Researcher: The surface this antibody Fv covers is a mostly helical face of a putative pterin-4-alpha-carbinolamine dehydratase from Catellatospora.

Target: MGAVWKRGRRRDYISDALSQLTGWVHEGDCLKRTLPLDDTEHAMLTEHISVAADTFGVRPHIRRLDGRTQIQLCAGDNGALTSAEIGMAARVEAAYQSLNP

Starting design: VH: DVQLQESGPSLVKPSQTLSLTCSVTGDSITSSAYSWIRKFPGNRLEYMGYVFKSGNADYNPSLKSRISITRDTSKNQYYLDLNSVTTEDTATYYCANYSSGYWGQGTLVTVSA VL: DIVLTQSPATLSVTPGNSVSLSCRASQSVFFGVHWYQQKSHESPRLLIKAADERMSGIPSRFSGSGSGTDFTLSINSVETEDFGMYFCQQDHSVVITFGGGTKLEIK

What sits against that face?

Modeller: Heavy-chain CDR-H2 covers target M44, E47, H48, V51 and D54, while the light chain covers target F56 and the helix around G87 and R91. Numbering is sequential along each chain, and residues without a chain label are the target's. All structures and binding effects here are computed, not measured.

Researcher: With heavy-chain F52K and S54Y plus light-chain K49L, does the binder attach better?

Modeller: No, it is predicted to attach far less well. Originally, heavy-chain F52 lies against M44, E47, H48 and V51, heavy-chain S54 hydrogen-bonds to E47, and light-chain K49, in the framework, bonds to the T55 backbone. The variant has no reliable placement, so no single change can be blamed.

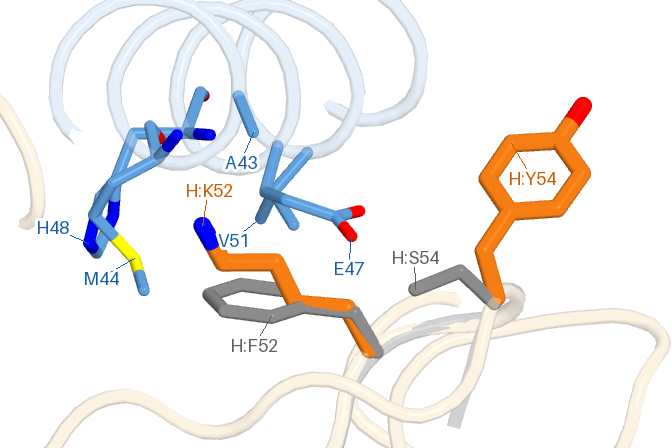
Heavy-chain F52K and S54Y, overlaid on the earlier pose near M44, E47, H48 and V51, with old side chains gray, new ones orange and target residues blue. Dashes in these pictures mark polar contacts in a single prediction; some don't hold up in repeat predictions, and the text doesn't count them.

Researcher: Would heavy-chain F52Y and D58W with light-chain D52G hurt binding?

Modeller: Yes, they are predicted to hurt. The tyrosine keeps E47, H48 and V51 but loses M44. Heavy-chain D58 touches M44 and hydrogen-bonds to H48, and light-chain D52 in CDR-L2 bonds to the A3 backbone, whereas neither replacement makes lasting contact. Any of these losses could contribute.

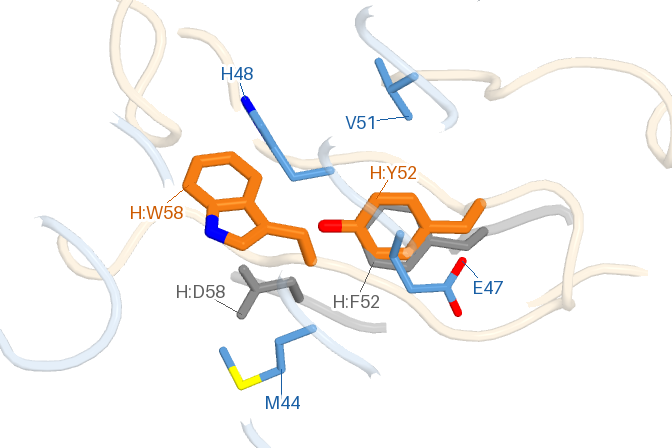
Heavy-chain F52Y and D58W beside M44, E47, H48 and V51.

Researcher: Does heavy-chain F52M alone retain less affinity than the best design so far?

Modeller: Yes, its predicted affinity is lower. Methionine reaches M44, E47 and V51 but misses H48. Heavy-chain D58 also loses its H48 bond and M44 contact, and light-chain V94 leaves H48. I infer that the flat ring organizes this patch better than a flexible side chain does.

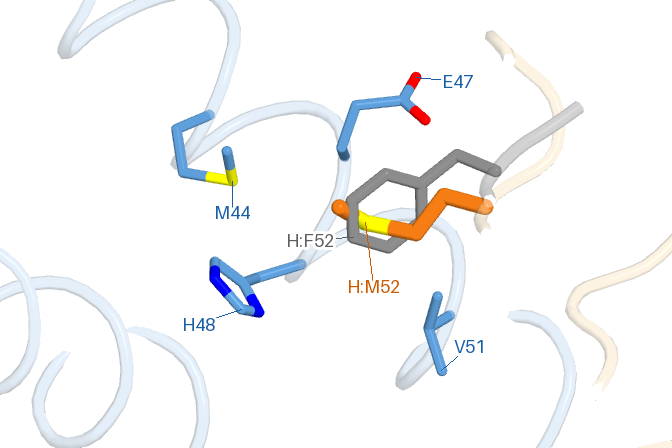
Heavy-chain F52M with M44, E47, H48 and V51.

Researcher: Does heavy-chain S54H improve binding?

Modeller: No, modelled binding is on a par. Histidine keeps a hydrogen bond to E47, adds a backbone-mediated one and rests against it, as heavy-chain N56 now does. The extra contact brings no evident gain.

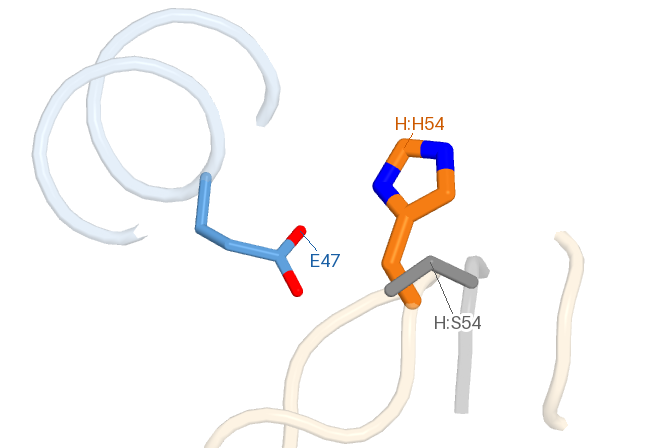
Heavy-chain S54H beside E47.

Researcher: Does the binder attach better with heavy-chain F52S and D58R plus light-chain K49H?

Modeller: No, predicted attachment is far weaker. The changes remove the ring over V51, the aspartate bonded to H48 and the lysine bonded to T55. Serine probably leaves a gap, but the pose is too uncertain to assign new contacts.

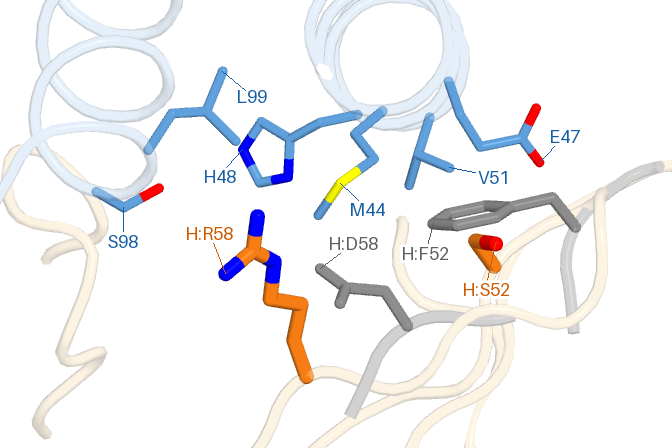
Heavy-chain F52S and D58R near M44, E47, H48 and V51.

Researcher: Would heavy-chain F52N with light-chain A50M and D52W hurt?

Modeller: Yes, the predicted loss is large. A polar amide replaces the ring, while bulkier residues replace the CDR-L2 alanine against F56 and the aspartate at A3. Lost packing or crowding could be responsible, but no dependable pose emerges to tell them apart.

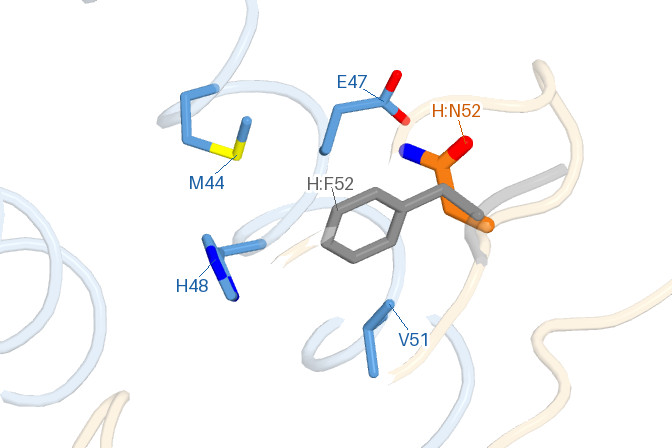
Heavy-chain F52N overlaid on the earlier pose, with M44, E47, H48 and V51.

Researcher: Does light-chain H92F retain less affinity?

Modeller: No, it should retain about the same. This CDR-L3 histidine only grazes A90, R91 and A94. Phenylalanine settles against them, and its backbone bonds to R91. The contacts don't explain why that earns nothing.

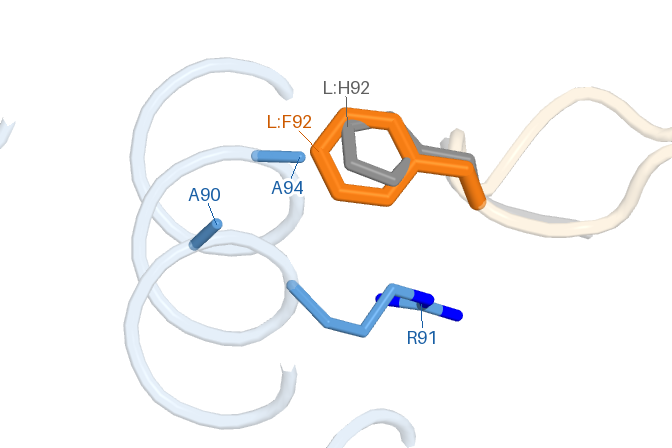
Light-chain H92F with A90, R91 and A94.

Researcher: Does light-chain V94I, in the same loop, improve binding?

Modeller: No, computed binding is comparable. Both side chains touch H48, A95 and S98, so the extra carbon seems to fit without finding a new partner.

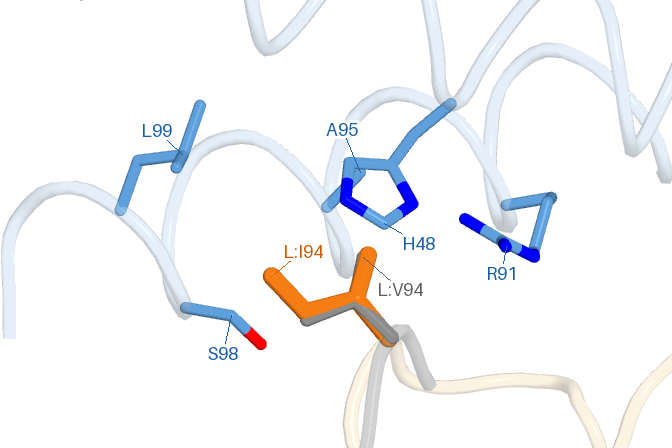
Light-chain V94I near H48, A95 and S98.

Researcher: Does the binder attach better with heavy-chain F52R plus light-chain F30L and H92W?

Modeller: No, it is expected to attach much less well. It gives up the CDR-H2 ring and the CDR-L1 ring over I86, G87 and A90, and adds bulk near R91. There is no trustworthy pose. Every trial replacing heavy-chain F52 has fared worse, though only methionine is tested alone.

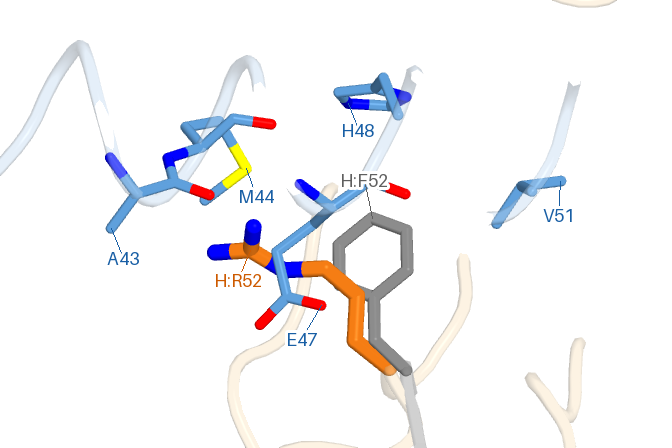
Heavy-chain F52R overlaid on the earlier pose, with M44, E47, H48 and V51.

Researcher: Would heavy-chain N56S hurt?

Modeller: No, the prediction shows no real effect. Serine hydrogen-bonds to E47 as asparagine does, so either small donor appears adequate. The starting design is still the best design so far.

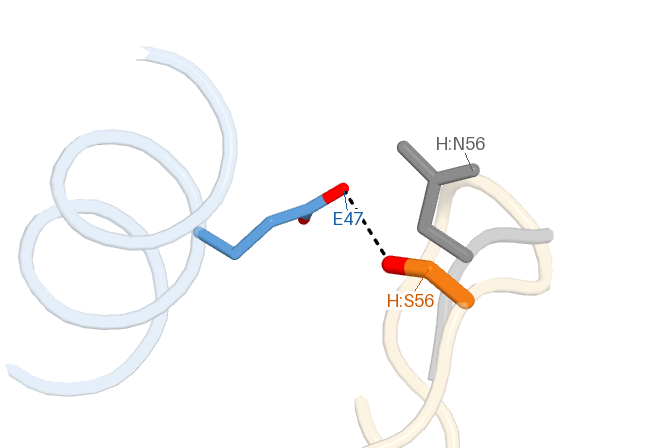
Heavy-chain N56S beside E47.

Researcher: Does light-chain H92Q retain less affinity?

Modeller: No, it is predicted to hold more, and it becomes the best design so far. Where histidine brushes the helix, glutamine lies against G87 and hydrogen-bonds to its backbone. Glycine leaves the backbone accessible, which may explain why a slender polar side chain helps where phenylalanine does not. Light-chain F31 also gains R91 and the light-chain G68 backbone bonds to Y13, while heavy-chain D58 loses M44.

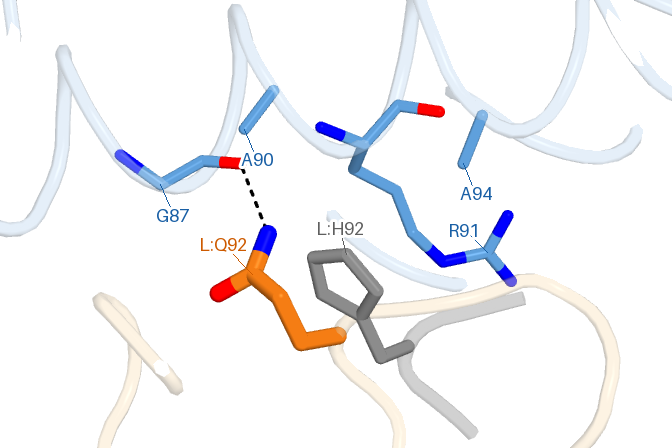
Light-chain H92Q with G87, A90, R91 and A94.

Researcher: With that glutamine carried forward, does heavy-chain S54I improve binding?

Modeller: No, predicted binding is level. Isoleucine touches E47 without serine's hydrogen bond. Heavy-chain N56 and D58 and light-chain G68 lose their bonds too, but heavy-chain K53 gains bonds to E47 and S50, and light-chain V94 reaches R91. These shifts may offset one another.

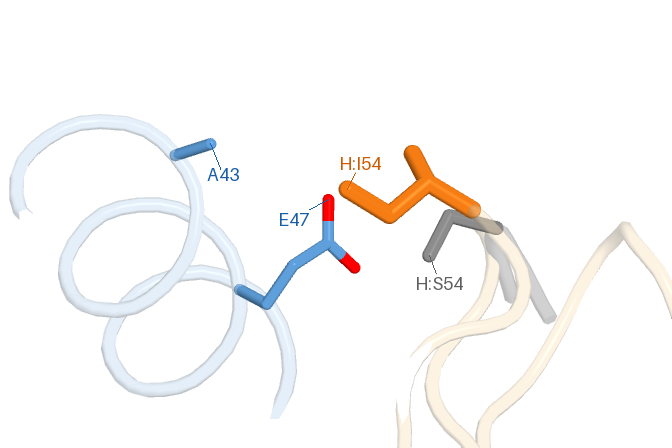
Heavy-chain S54I beside A43 and E47.

Researcher: Does the binder attach better with light-chain F30Y, A50K and S93T?

Modeller: No, about as before in the prediction, so they aren't kept. Tyrosine covers what phenylalanine now covers: Y13, A17, I86, G87 and A90. Lysine touches F56 as alanine does, threonine firms up a glancing contact with A94, and light-chain K49 leans on T55. Much the same surface is engaged.

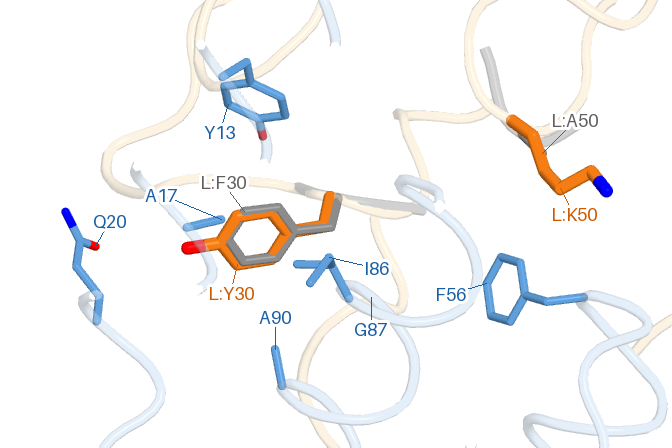
Light-chain F30Y and A50K with Y13, A17, F56, I86, G87 and A90.

Researcher: Would heavy-chain S54D hurt?

Modeller: Yes, it is predicted to hurt badly. Aspartate puts a negative charge beside E47, where serine offers a hydrogen bond. Heavy-chain N56 loses its E47 bond, heavy-chain S99 its T55 bond, and light-chain F30 its I86 contact. Since histidine and isoleucine are both tolerated here, repulsion is the likely cause.

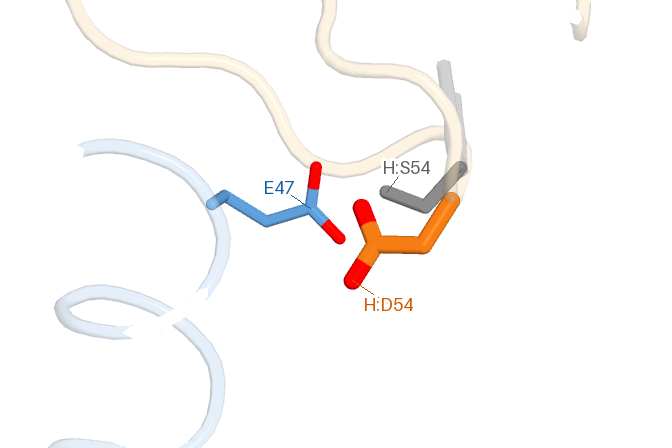
Heavy-chain S54D beside E47.

Researcher: Does heavy-chain Y98L with light-chain F30Y and D91S retain less affinity?

Modeller: No, predicted affinity rises, and all three are kept. The CDR-H3 leucine gives up tyrosine's contact with V51. Light-chain Y30 keeps the ring's contacts and adds a hydrogen bond to Q20. Light-chain S91, like the aspartate, touches F56 and bonds to R91 through its backbone, but without a charge beside that hydrophobic ring.

Elsewhere, light-chain F31 gains A52, light-chain K49 rests on T55 and the light-chain S93 backbone bonds to R91, while heavy-chain Y50 loses a bond to H48. No change can take sole credit, and light-chain F30Y brings neither a gain nor the Q20 bond in its earlier combination.

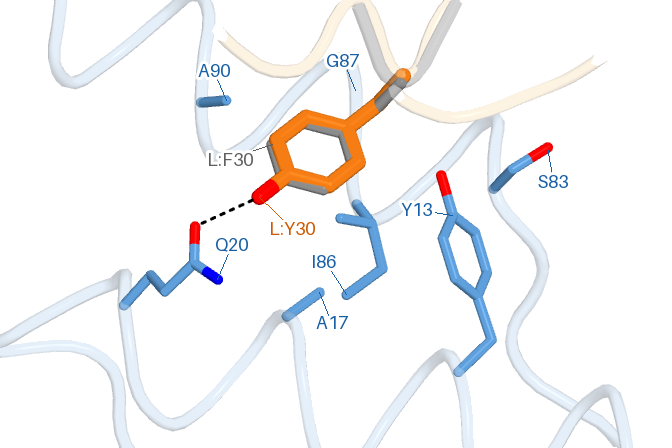
Light-chain F30Y with Y13, A17, Q20, I86, G87 and A90.

Researcher: Which design is best overall?

Modeller: The one with heavy-chain Y98L and light-chain F30Y, D91S and H92Q. Its predicted binding is far better than at the start, with a confidently modelled interface.

Final design: VH: DVQLQESGPSLVKPSQTLSLTCSVTGDSITSSAYSWIRKFPGNRLEYMGYVFKSGNADYNPSLKSRISITRDTSKNQYYLDLNSVTTEDTATYYCANLSSGYWGQGTLVTVSA VL: DIVLTQSPATLSVTPGNSVSLSCRASQSVYFGVHWYQQKSHESPRLLIKAADERMSGIPSRFSGSGSGTDFTLSINSVETEDFGMYFCQQSQSVVITFGGGTKLEIK

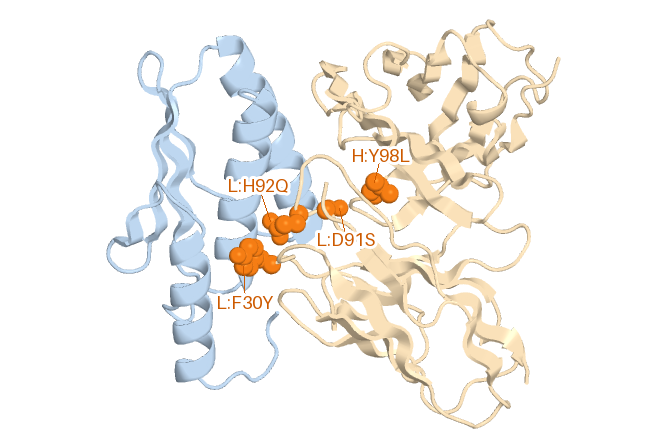
The whole final complex, with the target pale blue, the binder pale orange and side chains that differ from the start as orange spheres.

Researcher: What does this target want from a binder?

Modeller: The predictions favor phenylalanine at heavy-chain 52, against M44, E47, H48 and V51. Around it, the best design keeps small donors at heavy-chain 54 and 56 for E47, a salt bridge from heavy-chain K53 to D54, and hydrogen bonds from heavy-chain D58 to H48 and heavy-chain S99 to T55.

On the other side, they favor glutamine at light-chain 92 for the G87 backbone. The best design also has aromatic rings at light-chain 30 and 31, covering the G87 helix and F56, and CDR-L3 backbone bonds to R91. Leucine at heavy-chain 98, tyrosine at light-chain 30 and serine at light-chain 91 are supported only as a set.

Avoid replacing heavy-chain F52 or putting a negative charge beside E47, and expect little from extra hydrophobic bulk at light-chain 92 or 94.